Reading the interface of a minibinder against an Acidiplasma zinc ribbon protein

The starting design is an 89-residue minibinder that lays its strands against those of the target, a ChsH2 rubredoxin-like zinc ribbon domain-containing protein from Acidiplasma. Nothing here comes from measurement: every structure and effect is predicted.

Target: MNEMEIYSIYKDYFANSMLPYIKCKNCDYSFYYPRNRCPQCGSDKIEIKKSSGTGEIYSYTVFNNSIWAIVSFPEGFRLYMNIDSAGEPDIGKKIKIKFIDGRPYGSC

Starting binder: GENSLTLFFRNGRRLRITFSAEPEANLDPEVVREYAEALARELFGENGEVVSIDPDFETVTFRVDGEEVAVPWETVYAAAAAAQAAANQ

Predicted starting complex, target first:
């Protein structure tokens, strides 16, 4: 499986409101960005999986009224995203992924 | 008006930058990288680096002393200019 095929699979996940990630079957490392080899051990034994879609804020930046965060997922990967929050964010706050026009956003 | 960019690090550290320039500067990724690297130098010196620029989420990620934080890449030009001006005072 090449990287272009992984990007195509990711696009299908987004179209179905699912957040994909990759798990290495050799060393159990989890990562988000499409690669056809594990960045930790170099194995080509990778599996594309569906994330729970729930994570927590690792760090964040406030720009005027916009919140931008690094979100840590229990599957072991991190993702950078805009957060739609009614209240003030906080480190460690739980977020859920939502999709708008096939694009993932964090919600809390 | 004045714009505000506040970075909240996992270790409890906060960094606030204010600037009056509009944040809609050039969005060419190479230009964004140039200003992101300048901003990292002004804010963090040798303790910080640009680790990624993500066009899908339009973010720039810095690593500072092992901690990561992301900012909207539309802000890096104006923030870099403001940080450089403050350092020269």
């Amino acid at each position: 499986m090449n990287e272009m095929e992984i990007y195509s699979i990711y696009k299908d996940y987004f179209a179905n409101s699912m957040l994909p990630y990759i798990k290495c079957k050799n060393c159990d490392y989890s990562f988000y960005y499409p690669r056809n080899r594990c960045p930790q051990c170099g194995s080509d034994k990778i599996e594309i999986k569906k994330s729970s879609g729930t994570g927590e804020i690792y760090s964040y930046t406030v720009f005027n009224n916009s919140i931008w965060a690094i979100v840590s997922f229990p599957e072991g990967f991190r993702l950078y995203m805009n957060i739609d929050s009614a209240g003030e964010p906080d480190i460690g706050k739980k977020i859920k992924i939502k999709f708008i026009d096939g694009r993932p956003y964090g919600s809390c | 008006g004045e714009n505000s960019l506040t970075l909240f690090f996992r270790n409890g550290r906060r960094l606030r930058i204010t600037f009056s320039a509009e944040p809609e500067a050039n969005l060419d990724p190479e230009v964004v990288r140039e200003y992101a690297e300048a901003l990292a130098r002004e804010l963090f010196g040798e303790n910080g680096e640009v680790v990624s620029i993500d066009p899908d989420f339009e973010t720039v990620t810095f690593r500072v002393d092992g901690e990561e934080v992301a900012v909207p890449w539309e802000t890096v030009y104006a923030a870099a200019a403001a940080a450089q001006a403050a350092a020269n005072q």

The binder's first strand pairs with the target's backbone at Tyr60, Val62 and Asn64, and its fifth at Ser59 and Thr61. Several side chains gather around the target's Phe63. Below, residues belong to the binder unless assigned to the target. Each mutant is compared with the parent sequence, the best design so far.

Problem 1. Ser4 hydrogen-bonds through its backbone to the target's Asn64, while Phe19 and Thr59 rest on its Phe63 and Trp68. Should a mutant with S4T, F19Y and T59S bind worse than the parent sequence?

Solution. No, it is predicted to bind better and becomes the parent sequence. Thr4 keeps the backbone bonds, Tyr19 only grazes the target's Phe63, and Ser59 moves to its Tyr80. Asp54 and Val69 also gain contacts while others lapse, so no single replacement earns the credit.

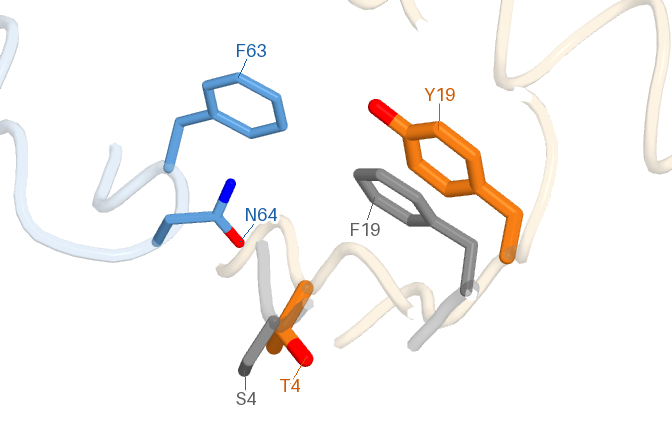
S4T and F19Y near the target's Phe63 and Asn64, with old side chains gray, new ones orange and target residues blue. Only one of the repeated predictions is pictured each time, with dashes for its possible hydrogen bonds; the description keeps to bonds found in a majority of the models.

Problem 2. Glu2 brushes the target's Asn64, and Leu5 lies against its Phe63. Are E2R and L5A deleterious to binding?

Solution. Yes, severely so in the prediction, which finds no reliable placement for the binder. Shortening Leu5 may remove hydrophobic support, although Arg2 could contribute.

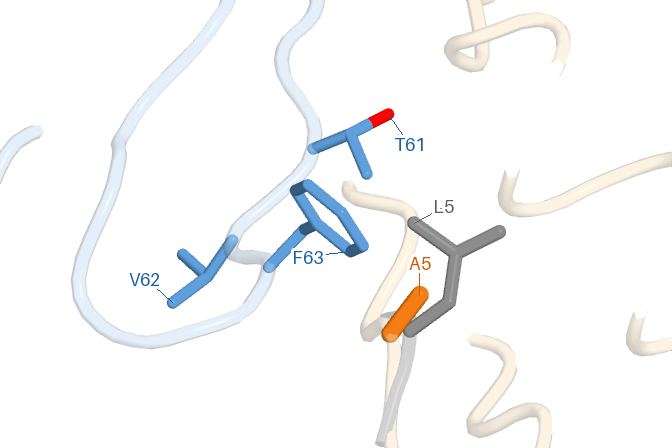
L5A beside the target's Thr61, Val62 and Phe63.

Problem 3. Phe57 touches the target's Tyr32 and Leu79, and Thr75 its Phe63. How do F57E and T75I affect binding?

Solution. Positively, as modelled, and both are carried forward. Glu57 hydrogen-bonds to the target's Tyr33 and Tyr80 backbone, Ile75 stays on its Phe63, and Asp56 gains a salt bridge to its Arg35. Bonds to the target's Asn64 disappear. New polar pairings and a more hydrophobic partner for the ring could both help.

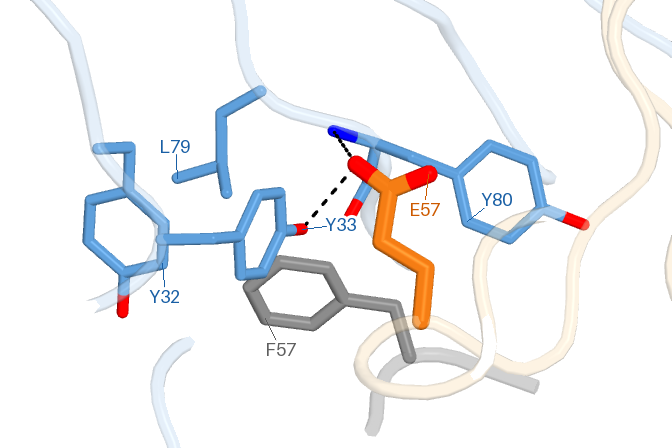
F57E among the target's Tyr32, Tyr33, Leu79 and Tyr80.

Problem 4. Phe8 pairs with the backbone of the target's Tyr60 and contacts its Tyr60, Val62 and Glu88. Ala70 bonds through its backbone to the target's Thr61 and nestles against its Ile70 and Tyr80. Would you expect F8I and A70L to loosen the binder's hold?

Solution. Yes, the predicted hold loosens greatly, with no dependable arrangement remaining. Isoleucine may poorly replace a flat ring, or leucine may crowd alanine's space.

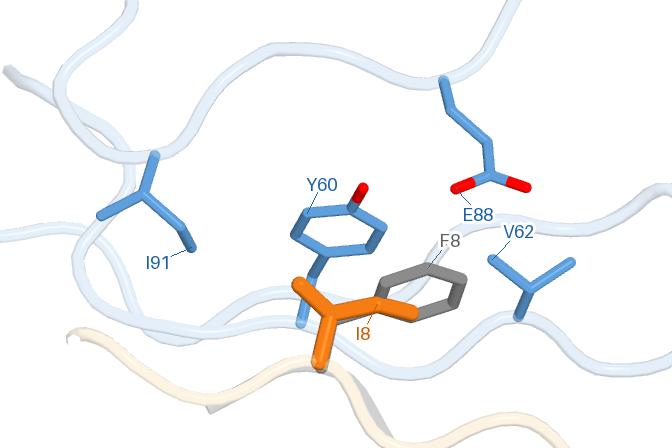
F8I with the target's Tyr60, Val62, Glu88 and Ile91.

Problem 5. Gly1 skims the target's Asn65, and Ile75 rests on its Phe63. Do G1H and I75V leave binding unchanged?

Solution. No, predicted binding goes down. His1 finds no lasting partner. Val75 still reaches the target's Phe63, but Pro23 no longer does, and Ala70 and Pro72 also lose contacts. The shorter side chain may support this cluster less well.

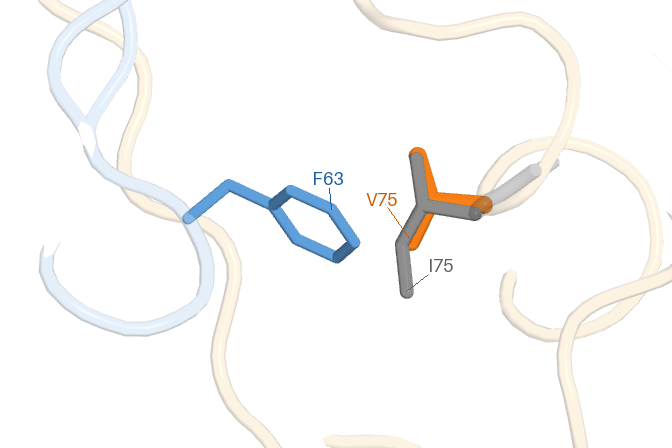
I75V next to the target's Phe63.

Problem 6. Ser59 sits against the target's Tyr80, and Glu74 against its Phe63. Should S59M with E74A bind worse than the parent sequence?

Solution. Yes, far worse by prediction. Met59 reaches the target's Trp68 as well as Tyr80, but Ala74 loses contact and Glu57 loses its hydrogen bonds. Methionine's bulk may displace that polar network, though the two replacements cannot be separated.

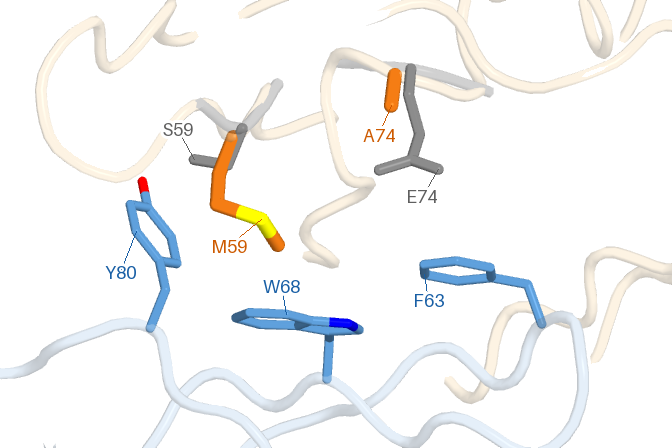
S59M and E74A with the target's Phe63, Trp68 and Tyr80.

Problem 7. Tyr19 contacts the target's Phe63, Val69 its Ser59, and Ala70 its Thr61, Ile70 and Tyr80. Are Y19M, V69N and A70S deleterious?

Solution. Yes, the computed loss is large and the binding position becomes uncertain. Two nonpolar strand residues turn polar, plausibly a poor trade where packing excludes water, and a ring is lost too.

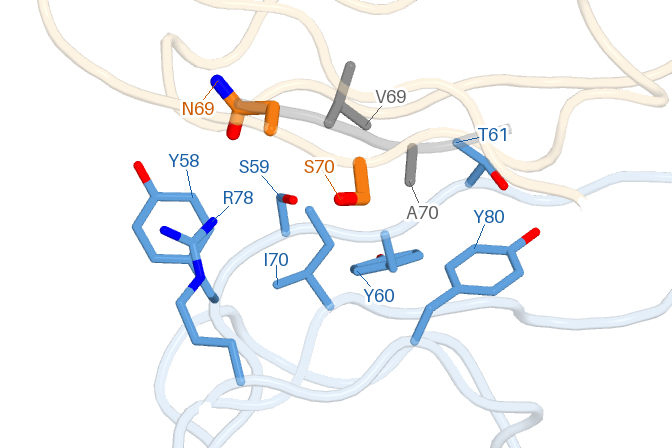
A70S and V69N overlaid on the parent's pose, near the target's Ser59, Thr61, Ile70 and Tyr80.

Problem 8. Tyr19 leans on the target's Phe63, while Asp56 touches its Tyr33 and forms a salt bridge with its Arg35. What is the effect of Y19D and D56K?

Solution. Strongly negative in the model, with no convincing complex. Lys56 would face a like charge, and Asp19 would put a charge beside a hydrophobic ring. Either could explain it.

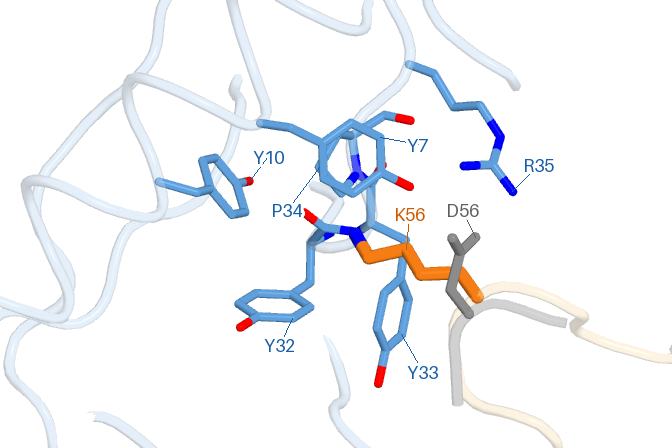
D56K overlaid on the parent's pose, near the target's Tyr32, Tyr33 and Arg35.

Problem 9. Phe8 spans the target's Tyr60, Val62 and Glu88. Would F8L alone loosen the hold?

Solution. Yes, it is predicted to loosen sharply. Leu8 keeps the backbone pairing and packing with the target's Tyr60 but misses the other two, while Pro72 and Glu74 leave its Phe63. Hydrophobicity alone seems insufficient, and the broad ring may help seat the whole binder.

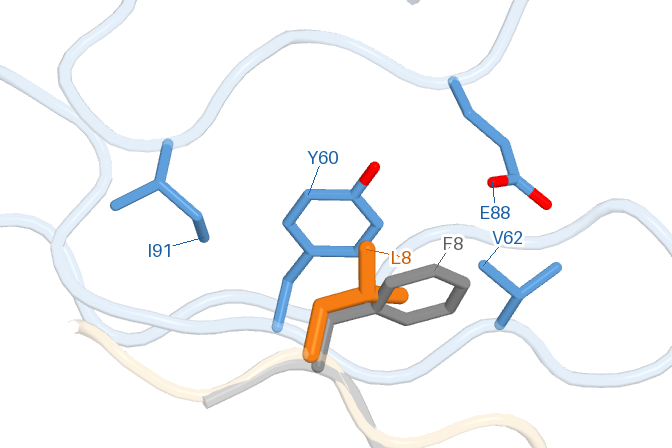
F8L facing the target's Tyr60, Val62, Glu88 and Ile91.

Problem 10. Beside Phe8 and its contacts, Phe9 grazes the target's Ser59 and Ile91. Arg10 forms a salt bridge with the target's Glu56 and lies along its Tyr58 and Ile91. Do F8H, F9M and R10Q leave binding unchanged?

Solution. No, modelled binding falls. His8 hydrogen-bonds to the target's Tyr60 and Glu88, Met9 stays marginal, and Gln10 bonds to its Tyr58 backbone. These bonds apparently fail to repay the lost salt bridge and nonpolar packing.

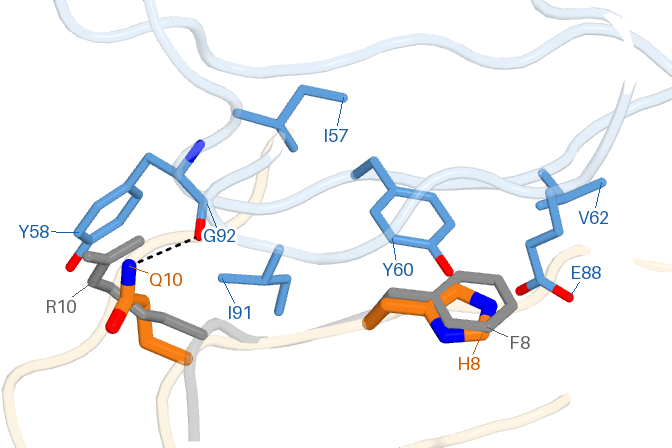
F8H and R10Q with the target's Tyr58, Tyr60, Val62, Glu88 and Ile91.

Problem 11. Pro72 touches the target's Phe63 and Trp68. Should P72M bind worse than the parent sequence?

Solution. No, about the same is predicted, and the parent sequence stays. Met72 trades the target's Phe63 for its Tyr80. Bonds to the target's Asn64 return while Phe8, Tyr19 and Ala70 lose contacts, so gains and losses may cancel.

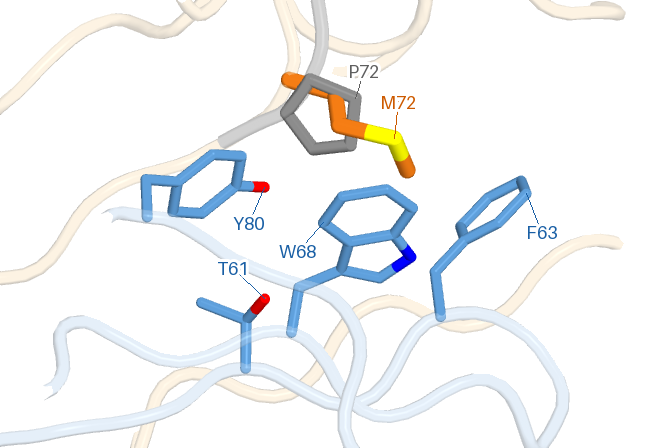
P72M among the target's Thr61, Phe63, Trp68 and Tyr80.

Problem 12. Thr6 pairs backbone to backbone with the target's Val62. Is T6R deleterious?

Solution. No, it is predicted to be advantageous and joins the parent sequence. Arg6 keeps the pairing and adds a salt bridge to the target's Glu88, which Phe8 stops touching. A long, positive side chain probably suits this acidic neighbor.

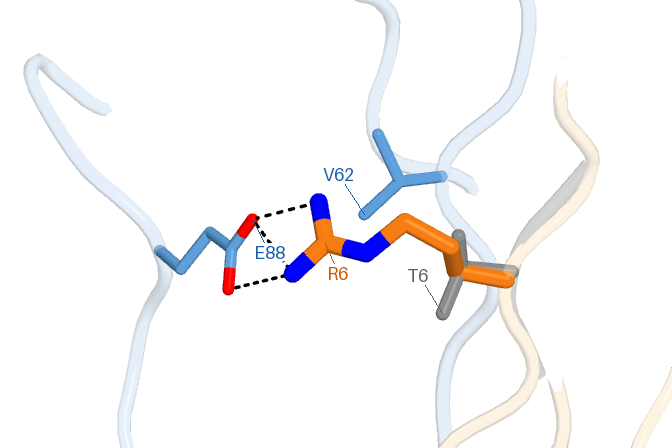
T6R with the target's Val62 and Glu88.

Problem 13. Asp54 lightly touches the target's Tyr33, and Ile75 lies on its Phe63. What is the effect of D54E and I75D?

Solution. Markedly negative by prediction, leaving no trustworthy pose. Burying a carboxylate against a hydrophobic ring is the likelier cause, although D54E is not tested alone.

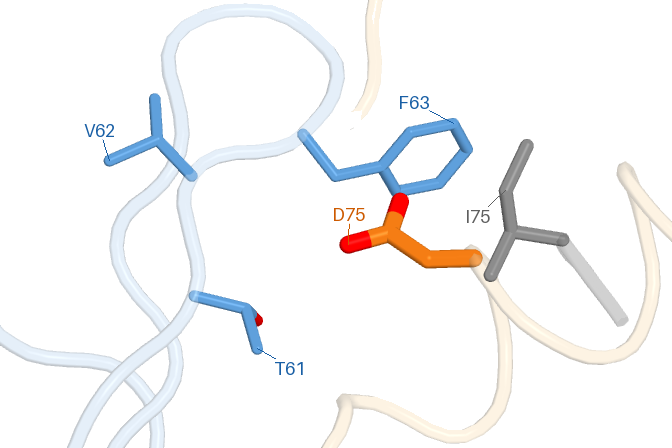
I75D overlaid on the parent's pose, beside the target's Thr61, Val62 and Phe63.

Problem 14. Glu57 both packs against and hydrogen-bonds to the target's Tyr33 and Tyr80, and Ala70 meets its Ile70 and Tyr80. Would E57Y and A70M loosen the hold?

Solution. Yes, the computed hold weakens. Tyr57 keeps the packing without the hydrogen bonds, while Met70 adds the target's Trp68 and a backbone bond to its Thr61. The extra bulk seems not to compensate for the lost glutamate.

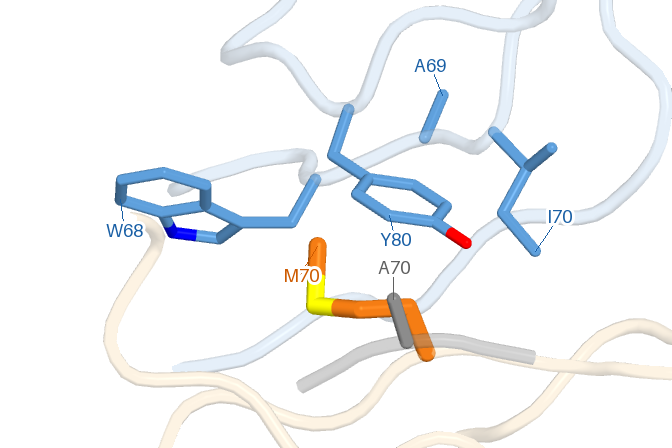
A70M with the target's Trp68, Ala69, Ile70 and Tyr80.

Problem 15. Pro29, in the first helix, has no regular target contact, and Glu67 hydrogen-bonds to the target's Tyr58. Do P29E and E67F leave binding unchanged?

Solution. No, predicted binding goes up, and both are kept. Glu29 stays clear, and Phe67 hardly meets the target's Tyr58, so their own contacts do not explain the gain. It may be indirect, since Arg10 gains bonds to the target's Glu56 and Ile57 backbone.

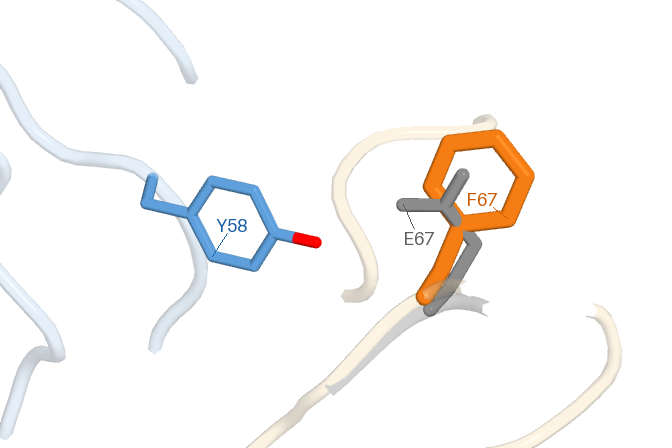
E67F near the target's Tyr58.

Problem 16. Asp56 engages the target's Tyr33 and Arg35, and Ala70 its Ile70 and Tyr80. Should D56N with A70V bind worse than the parent sequence?

Solution. Yes, it is expected to bind worse. Neutral Asn56 loses both partners. Val70 gains the target's Ala69 and Thr61 backbone but leaves its Tyr80. The missing charge, the branched side chain or both may be responsible.

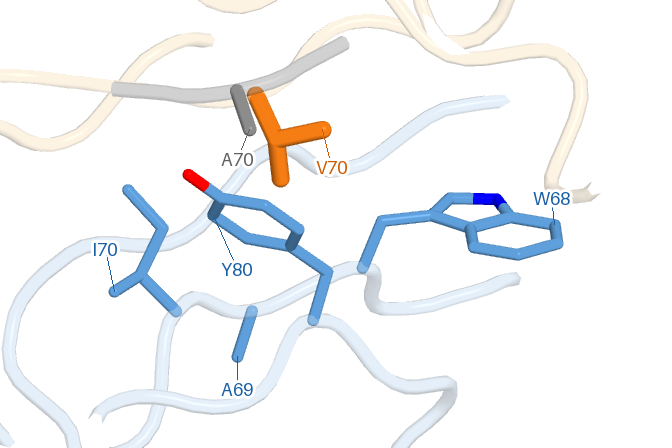
A70V with the target's Trp68, Ala69, Ile70 and Tyr80.

Problem 17. Phe67 just brushes the target's Tyr58. Is F67H deleterious?

Solution. No, it is neutral in the prediction, and Phe67 stays. His67 makes equally faint contact, suggesting that the choice between these rings matters little.

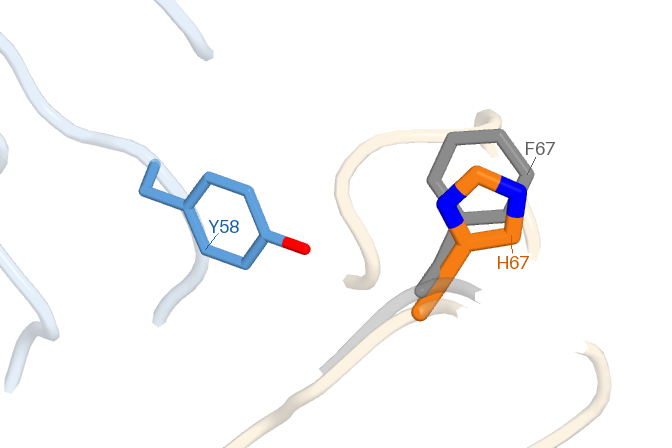
F67H near the target's Tyr58.

Problem 18. Ala70 fits against the target's Ile70 and Tyr80. What is the effect of A70S alone?

Solution. Strongly negative, as computed: the binder has no settled position. Serine adds only a hydroxyl, which probably lacks a partner in this nonpolar niche. This replacement could by itself account for the loss in Problem 7.

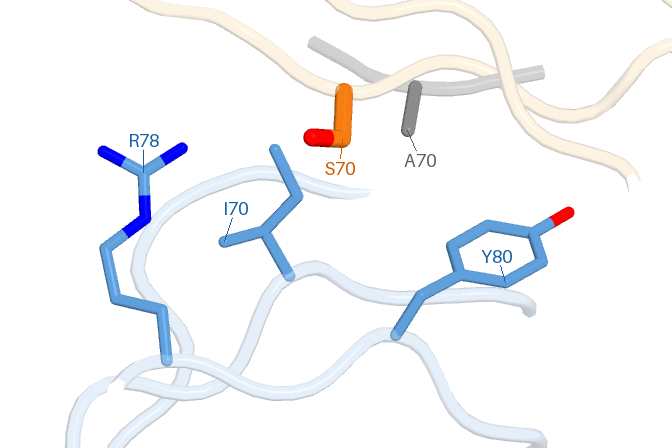
A70S overlaid on the parent's pose, with the target's Ile70, Arg78 and Tyr80.

Problem 19. Glu68 bonds through its backbone to the target's Tyr58 and Ser59 and forms a salt bridge with its Arg78. Ile75 covers the target's Phe63. Would E68T and I75T loosen the hold?

Solution. Yes, greatly, according to the prediction. Thr68 loses those bonds and only skims the target's Ile70, while Thr75 scarcely reaches its Phe63. A polar anchor and a hydrophobic contact probably give way together.

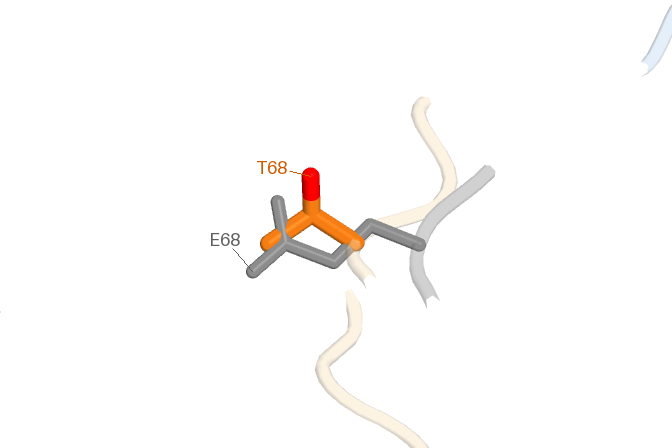
E68T, with the old binder overlaid on the new pose and no target residue close enough to draw.

The best design comes from Problem 15 and carries S4T, T6R, F19Y, P29E, F57E, T59S, E67F and T75I. It is predicted to bind far better than the start, with a confidently modelled interface.

Final binder: GENTLRLFFRNGRRLRITYSAEPEANLDEEVVREYAEALARELFGENGEVVSIDPDEESVTFRVDGFEVAVPWEIVYAAAAAAQAAANQ

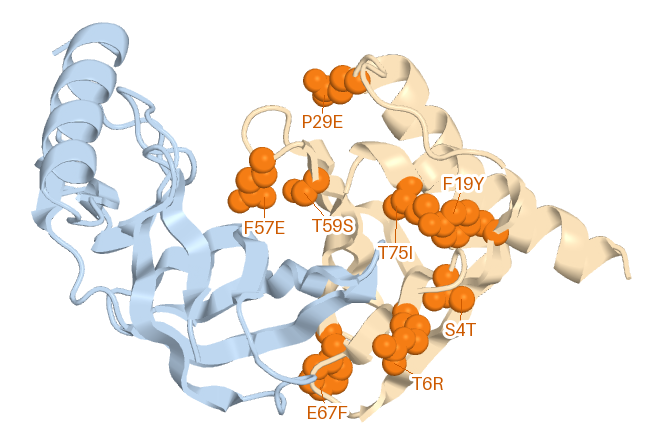
The final complex, with the target pale blue, the binder pale orange and changed side chains as orange spheres.

The predictions favor a binder that pairs its first strand with the target's Tyr60 and Val62, with phenylalanine at position 8 and alanine at position 70 against the target's Ile70 and Tyr80. They favor surrounding the target's Phe63 with a ring at 19 and isoleucine at 75, and keeping 59 small, though these positions change only in combination with others.

Around this core they favor matched charges: Arg6 for the target's Glu88, Arg10 for its Glu56, Asp56 for its Arg35 and Glu68 for its Arg78, with Glu57 hydrogen-bonding to its Tyr33. Of these, only Arg6 is tested alone. Positions 67 and 72 tolerate some variation. The predictions most clearly disfavor leucine at 8 and serine at 70. With less certainty, they also disfavor bulk at 70, charge at 19 or 75, and removal or reversal of the paired charges.